Designing a minibinder against a clostridial MarR family regulator

The surface that the binder covers is made mostly of helices, with hydrophobic side chains in the middle and charged ones around the edges. It belongs to a transcriptional regulator of the MarR family from Clostridia. The binder has 65 residues and meets it with three helices and a loop.

Target sequence: MEDRDLSIMLLKNIHVFHSIVKVIVSERNESRILTERQFFALKKMAEIDKMELKNLSKVLHVSTSSLCILLNKLVEQGYVYREEDKKDRRNTFYGITEKGSEVLEIEKADILKIINKKIELIDEDKREDLYKALDLVFDTLIGTLNN

Starting binder sequence: NILKEIREAMKSGSEKGQDKVLDLLFDFLYGSGSDDDETRIKATLAFQAFLVIQLARRRKKREEQ

This is the structural model for those sequences.
């Protein structure tokens, strides 16, 4: 097998795997509570303290106008709180509520459940071979990314 | 360094490592640059590491029976 053919094979597998991952992670039943945008916003807000709209816009990589619409909906749902800056009332801080944290954990658990169901579909007699193959692929791909 | 953290979590197989890899997977899937090739590679590696952790934990559980 020529080196170019192997490289093309690896890139194709990365692309295919990424597509599969997005489908599996995005696949949720009718009990879905959060959109993908809401999920990511709450996830980032759980990692940081309350922040100004402008700083949140930078962290989430969305325009302030789009973020304002998203946050207003999350406040309406009780997942995010809004707090006026006492030093400068033109500034507003946003943070995740306890209810928002609980919903975030429920949604994370639902995604985990979907992934684990897919793993259970793998034939038990193939799982050891799959483990070894994925471990080898990981080490191989890491080596190519460090150059 | 983030790929190194994923590799360490993969080798340890711990619940904390699993949670870390999942958090990183979500960052790569939904964060800035989610459509660029480098971020797609990182998401793929995080997902593969998660699978390895799950398969290793299931194997260890069988051996303890």

All structures here are computed, and so is every judgment that a change raises, lowers or preserves binding; nothing is measured. Each step mutates the working design, meaning the best binder so far, and is compared with it. When mutations arrive together, they share the outcome.

Q: Is the D23E, A56F variant predicted to bind the target more tightly than the starting design?

A: No, predicted binding is weaker, and the starting design stays. In binder helix 2, Asp23 forms a salt bridge with target Lys108 and a backbone hydrogen bond with target Lys43. The longer glutamate loses both and lies near the like charge of target Glu47. In helix 3, Phe56 rests against target Tyr131, which alanine only grazes, but this may not offset the lost polar contacts.

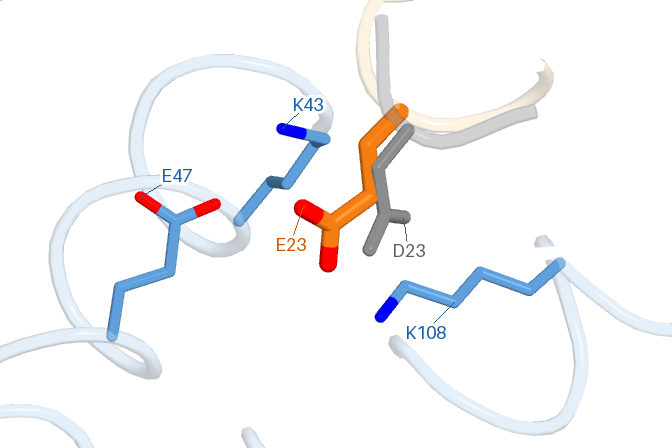
D23E near target Lys43, Glu47 and Lys108, with the old side chain in gray, the new one in orange and target residues in blue. In every panel, a dashed line is a polar contact in that particular model; the text follows the consensus of the predictions, so the two can differ.

Q: Would F47L with Q48L be expected to mature affinity?

A: No, the pair erodes predicted affinity and is dropped. Phe47, in binder helix 3, spans target Phe17, Val21, Ile24 and Ile115, whereas leucine reaches only Val21. Next door, Leu48 keeps target Leu134 but trades Phe17 for Phe138. Both mutations thus withdraw from target Phe17, and the smaller residue at 47 probably leaves hydrophobic surface uncovered.

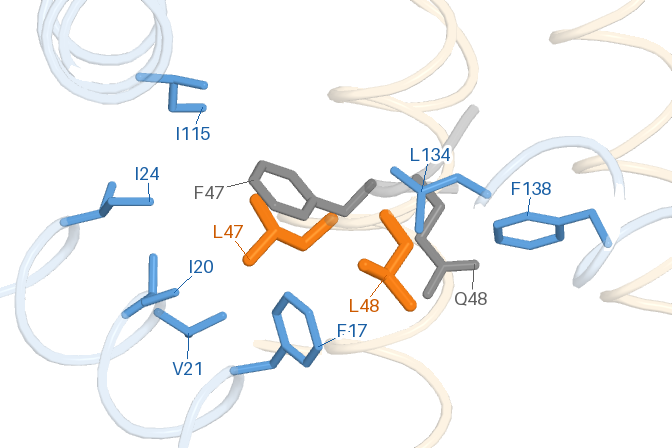
F47L and Q48L among target residues including Phe17, Val21, Ile24, Leu134 and Phe138.

Q: Would M10Y with A56L strengthen the binder's modelled grip?

A: No, the modelled grip weakens, and neither is kept. In binder helix 1, Tyr10 retains methionine's contacts with target Asp135 and Phe138 and adds a hydrogen bond to Asp135. Leu56 leans on target Tyr131. These look like gains, but elsewhere binder Leu55 loses target Tyr131 and binder Ile41 loses target Leu145. The extra bulk may shift the fit.

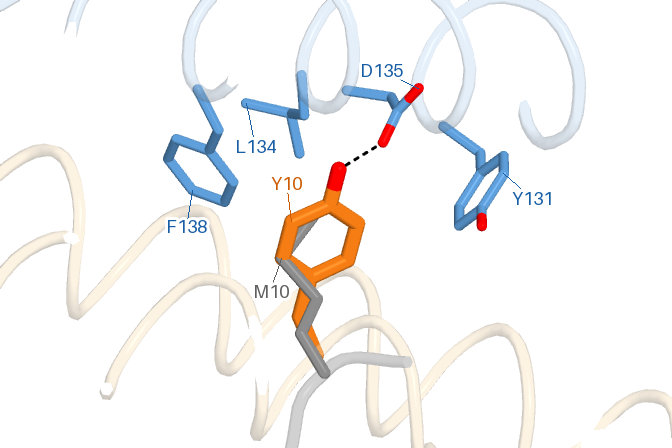
M10Y beside target Tyr131, Leu134, Asp135 and Phe138.

Q: Suppose we need predicted binding at least as good as the working design's. Does R40Q with F47M clear that bar?

A: No, it falls short and is set aside. Early in binder helix 3, Arg40 lies against target His18, while the shorter glutamine finds no lasting partner. Met47 holds target Phe17 and Val21 but gives up Ile24 and Ile115. A flexible chain seems to cover this patch less well than a broad ring.

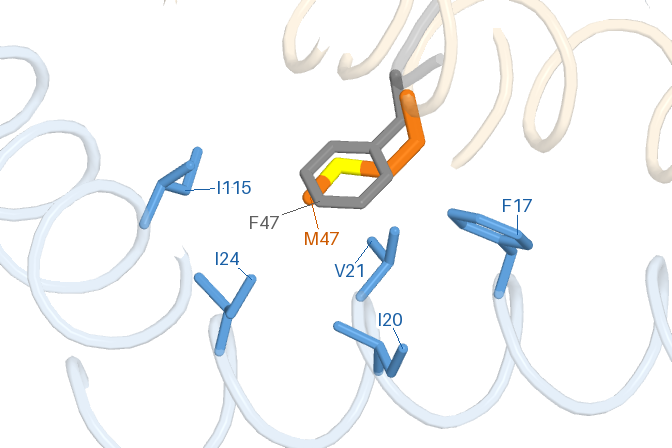
F47M facing target Phe17, Ile20, Val21, Ile24 and Ile115.

Q: Is the L3I, F26H variant predicted to bind more tightly?

A: No, predicted binding is weaker, so both are discarded. Leu3, in binder helix 1, touches target Ile142 and Leu145. Phe26, in helix 2, sits against target Phe39, Lys43 and Ile111. The variant cannot be placed reliably on the target, so its contacts are unknown. A polar histidine may suit that largely greasy site poorly, but this is conjecture.

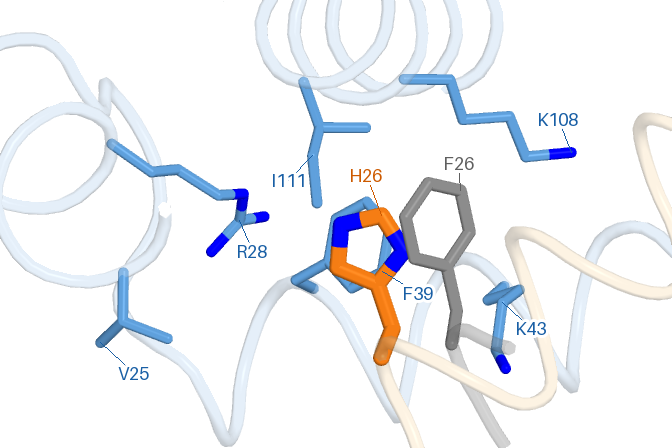
F26H with nearby target residues including Phe39, Lys43 and Ile111.

Q: Would L22E, S32M and A56S together count as affinity-maturing in the prediction?

A: No, predicted affinity stays about flat, and the working design stands. In binder helix 2, Glu22 touches target Leu112 as leucine does. In the loop, Met32 leaves serine's partner, target His61, for target His18 and Val21, with a backbone hydrogen bond to His18. Ser56 contacts target Tyr131. Meanwhile binder Asp23 loses its salt bridge to target Lys108, so gains and losses may cancel.

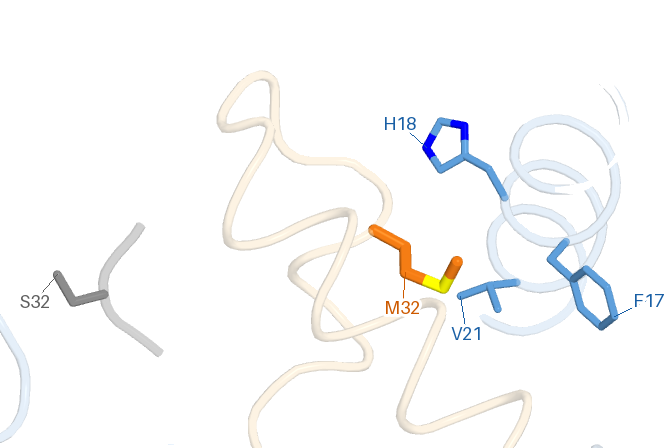
S32M near target Phe17, His18 and Val21, with the old binder laid onto the new pose.

Q: Would L45V with F47I be expected to strengthen the grip?

A: No, the predicted grip is weaker, and the pair is rejected. Both shrink side chains in binder helix 3. Val45 keeps target Phe138 but loses Leu141, and Ile47 keeps target Phe17 and Val21 but loses Ile24 and Ile115. Leucine, methionine and isoleucine at 47 all forfeit those same two isoleucines, which suggests the ring's reach matters, although each comes with another mutation.

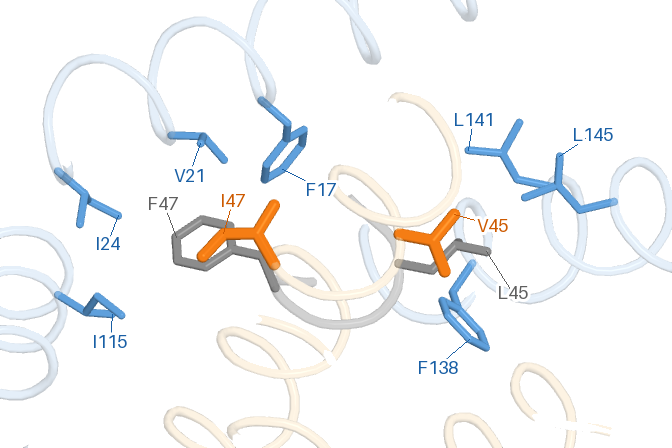
F47I and L45V with target residues including Phe17, Ile24, Ile115, Phe138 and Leu141.

Q: Does the K11R, V52A variant at least match the working design's predicted binding?

A: Yes, and it surpasses it, becoming the working design. Lys11, in binder helix 1, has no steady partner, but arginine forms salt bridges with target Asp135 and Asp139. Its long reach and broad charged tip suit neighboring carboxylates. In helix 3, Ala52 keeps valine's contacts with target Tyr131 and Leu134. The salt bridges are the likeliest explanation, though neither mutation is tested alone.

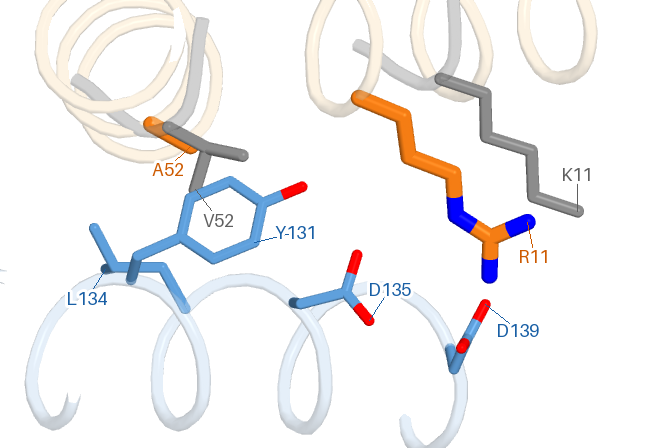
V52A and K11R beside target Tyr131, Leu134, Asp135 and Asp139.

Q: Is the Q54H, R58L variant predicted to bind more tightly than this working design?

A: Yes, predicted binding is tighter, and both are carried forward. Late in binder helix 3, His54 keeps glutamine's contact with target Ile119 and adds hydrogen bonds to target Asn116 and Glu120. Arg58 has a salt bridge with target Glu120 but sits near the like charge of target Arg127. Leucine gives up that bridge and rests against both residues. Relief from repulsion and the new hydrogen bonds may each help.

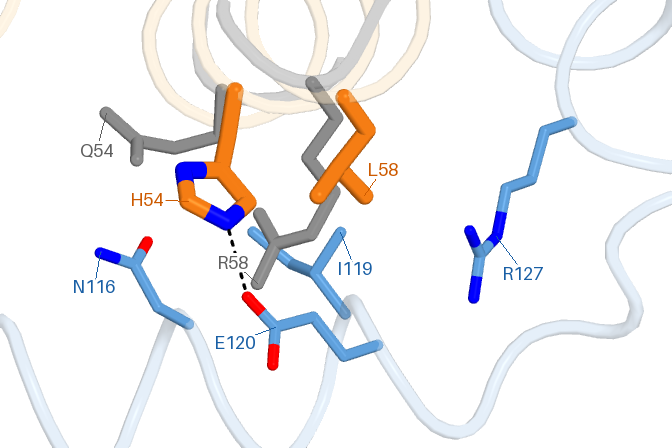
R58L and Q54H with target Asn116, Ile119, Glu120 and Arg127.

Q: Would M10I, Y30F and S32P together be expected to mature affinity?

A: Yes, predicted affinity matures, and all three join the working design. Ile10 retains the backbone hydrogen bond to target Tyr131 that methionine now has, and extends side-chain contact from target Phe138 to Tyr131 and Asp135. In binder helix 2, Phe30 keeps target Glu36 and exchanges Val25 and Phe40 for Arg28, Phe39 and Ile111. Losing the hydroxyl may let the ring settle differently. Ser32 only brushes target His61, whereas proline nestles against it and target Phe40, perhaps also stiffening the loop.

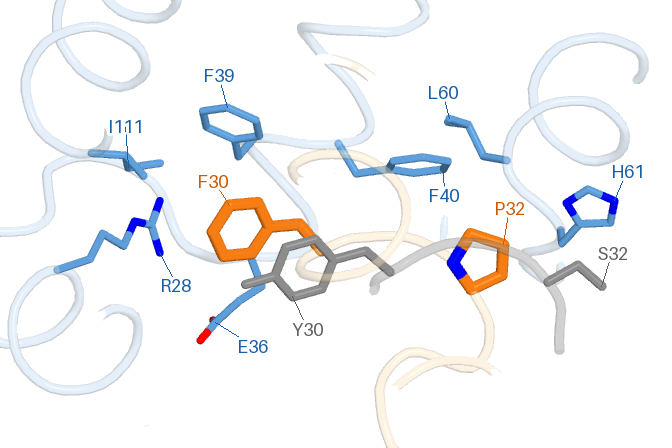
Y30F and S32P among target residues including Arg28, Glu36, Phe39, Phe40, His61 and Ile111.

Q: Would T44Y with L55Y strengthen the modelled grip?

A: No, the modelled grip is far weaker, and both are dropped. In binder helix 3, Thr44 touches target Phe17 and His18, but tyrosine keeps only Phe17. Tyr55 retains leucine's contacts with target Arg127 and Leu130 while swapping Tyr131 for Ile119. Binder Ile10 also loses target Tyr131 and Asp135, so the large rings may disturb the fit beyond their own sites.

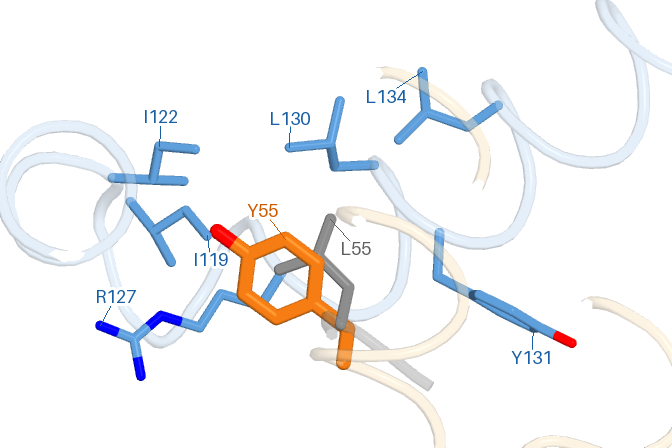
L55Y with target residues including Ile119, Arg127, Leu130 and Tyr131.

Q: Does F30V with L51F reach the working design's level of predicted binding?

A: No, it falls far short and is not kept. Val30 holds target Arg28 and Phe39 but loses Glu36 and Ile111. In binder helix 3, Phe51 keeps leucine's partners, target Phe17, Ile119, Ile122 and Leu134, and adds Leu130. More contact need not mean a better fit: the ring may crowd that pocket, valine may underfill its own, or both.

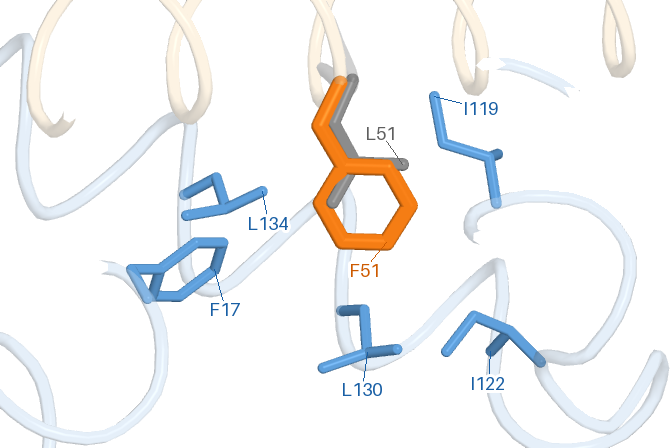
L51F among target Phe17, Ile119, Ile122, Leu130 and Leu134.

Q: Is the L29V, F30Y, R59Y variant predicted to bind more tightly?

A: No, predicted binding is weaker, and the working design stays. In binder helix 2, Leu29 rests on target Val25, while valine only skims it and target Val21. Restoring tyrosine at 30 loses target Arg28. Toward the end of helix 3, Arg59 forms a salt bridge with target Glu128 and touches target Tyr131, but the uncharged Tyr59 holds neither. Any of these losses could contribute.

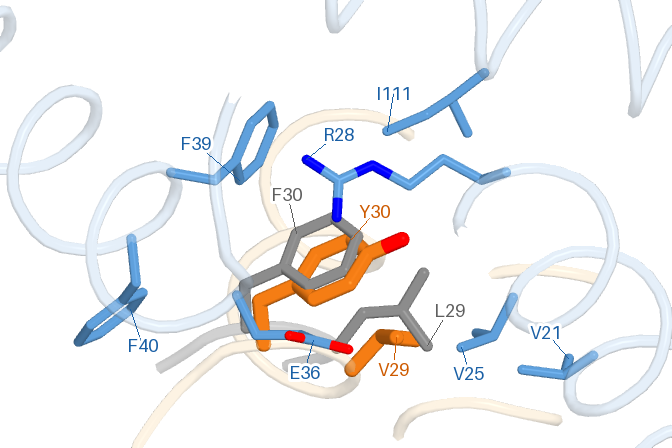
F30Y and L29V near target residues including Val21, Val25, Arg28, Glu36 and Phe39.

Q: Would A56P with R59H be considered affinity-maturing in the prediction?

A: No, predicted affinity erodes sharply, and the pair is discarded. Pro56 touches target Tyr131 as alanine now does, but proline lacks the amide hydrogen that a helix needs and may bend binder helix 3. His59 loses arginine's salt bridge to target Glu128 and finds no stable replacement. Binder Ile10 again loses target Tyr131 and Asp135.

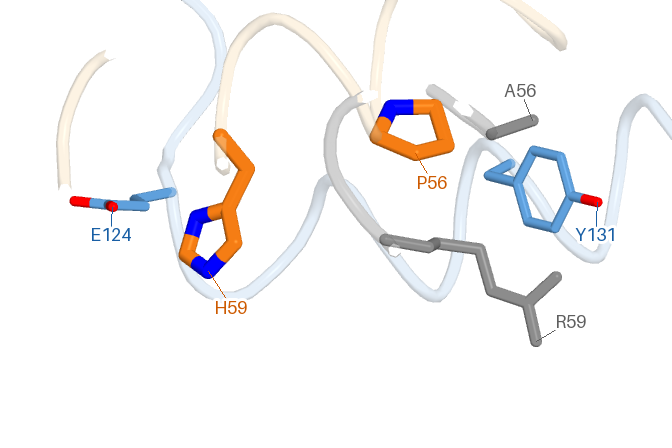
R59H and A56P near target Glu124 and Tyr131, with the old binder laid onto the new pose.

Q: Would L3F with A56L be expected to strengthen the grip?

A: No, predicted binding stays roughly where it is, and neither is adopted. Phe3, near the binder's amino terminus, keeps target Ile142 but loses Leu145. Leu56 touches target Tyr131, just as alanine does. Both sites seem to tolerate extra bulk without profiting from it. This hints that M10Y caused the earlier setback involving A56L, although the surrounding design has since changed.

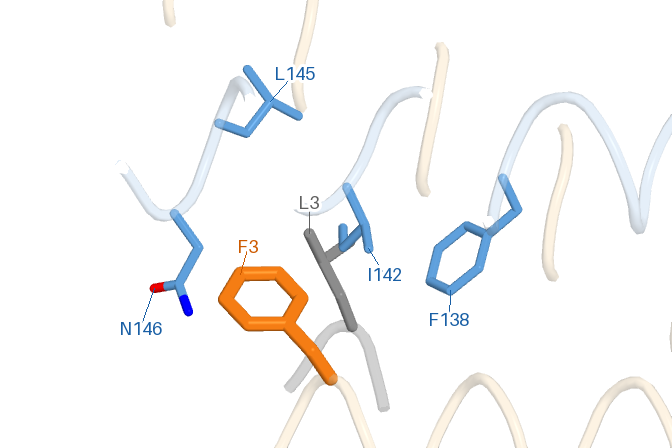
L3F beside target Phe138, Ile142, Leu145 and Asn146.

Q: Is the D27S, R40K variant predicted to be at least as good as the working design?

A: Yes, it roughly matches it, but without a gain the working design stands. Asp27, in binder helix 2, forms salt bridges with target Lys43 and Lys44 and touches target Phe40. Serine offers only a hydrogen bond to Lys43. Lys40 preserves arginine's contact with target His18. Exposed salt bridges often contribute little because water competes for the charges, which may explain the tolerance.

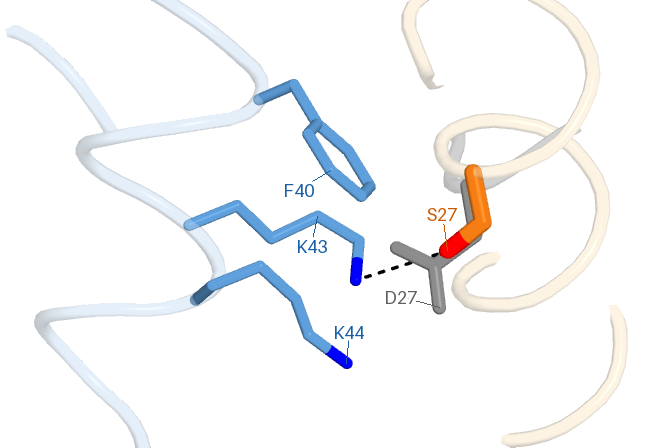
D27S near target Phe40, Lys43 and Lys44.

Q: Is the Q48E, L55N variant predicted to bind more tightly?

A: No, predicted binding is far weaker, and both are rejected. Glu48 keeps glutamine's contacts with target Phe17 and Leu134 but loses Phe138, and it brings a charge into hydrophobic surroundings. Asn55 keeps target Arg127 but lets go of Leu130 and Tyr131. Both changes in binder helix 3 probably make it costlier to shed water on binding.

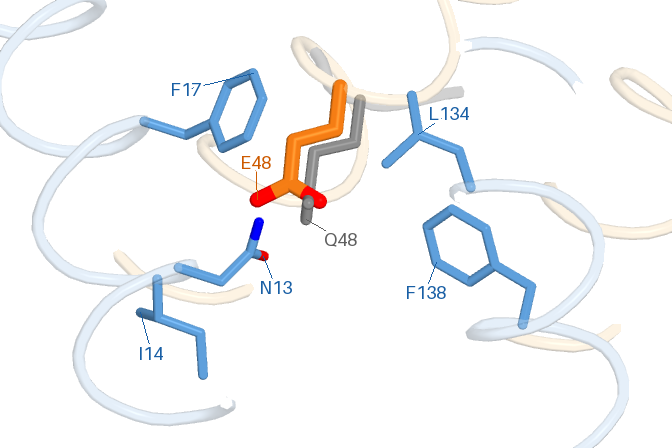
Q48E among target Asn13, Ile14, Phe17, Leu134 and Phe138.

The best design overall carries M10I, K11R, Y30F, S32P, V52A, Q54H and R58L. Its predicted binding is far better than the starting design's, and its interface is modelled with confidence.

Final binder sequence: NILKEIREAIRSGSEKGQDKVLDLLFDFLFGPGSDDDETRIKATLAFQAFLAIHLARLRKKREEQ

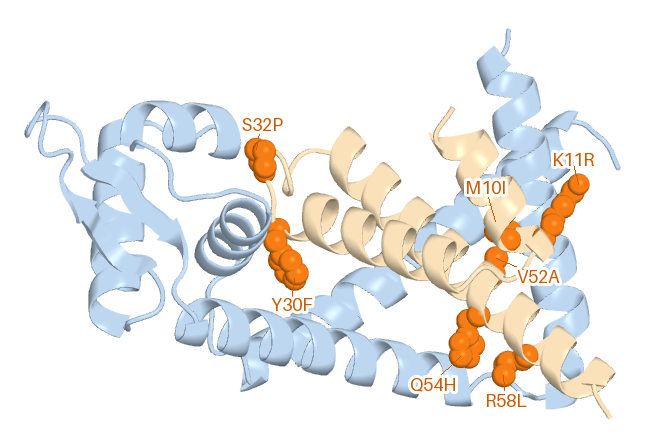
The whole final complex, with the target in pale blue, the binder in pale orange and side chains that differ from the start as orange spheres.

What does this target want? Since mutations come in groups, preferences at single positions are inferences. The predictions favor a closely fitted hydrophobic center on binder helix 3: Phe47 over target Phe17, Val21 and Ile24, Leu51 beside target Ile119 and Leu134, and Leu55 against target Leu130 and Tyr131. Neutral Gln48 and small Ala52 fit between them. On helix 2 they favor Phe26 and Phe30 against target Phe39 and Ile111, followed by Pro32 in the loop.

Around the edges, the predictions favor binder Arg11 facing target Asp135 and Asp139, Ile10 against target Phe138, and Arg59 facing target Glu128. They also favor binder His54 paired with an uncharged Leu58, though the final model retains only the histidine's contact with target Ile119. Binder positions 3, 27, 40 and 56 allow some variation. The predictions disfavor replacing the ring at 47 with an aliphatic chain, shrinking 30, adding rings at 44, 51 or 55, putting charge at 48 or a small polar residue at 55, removing the positive charge at 59, and placing proline within helix 3.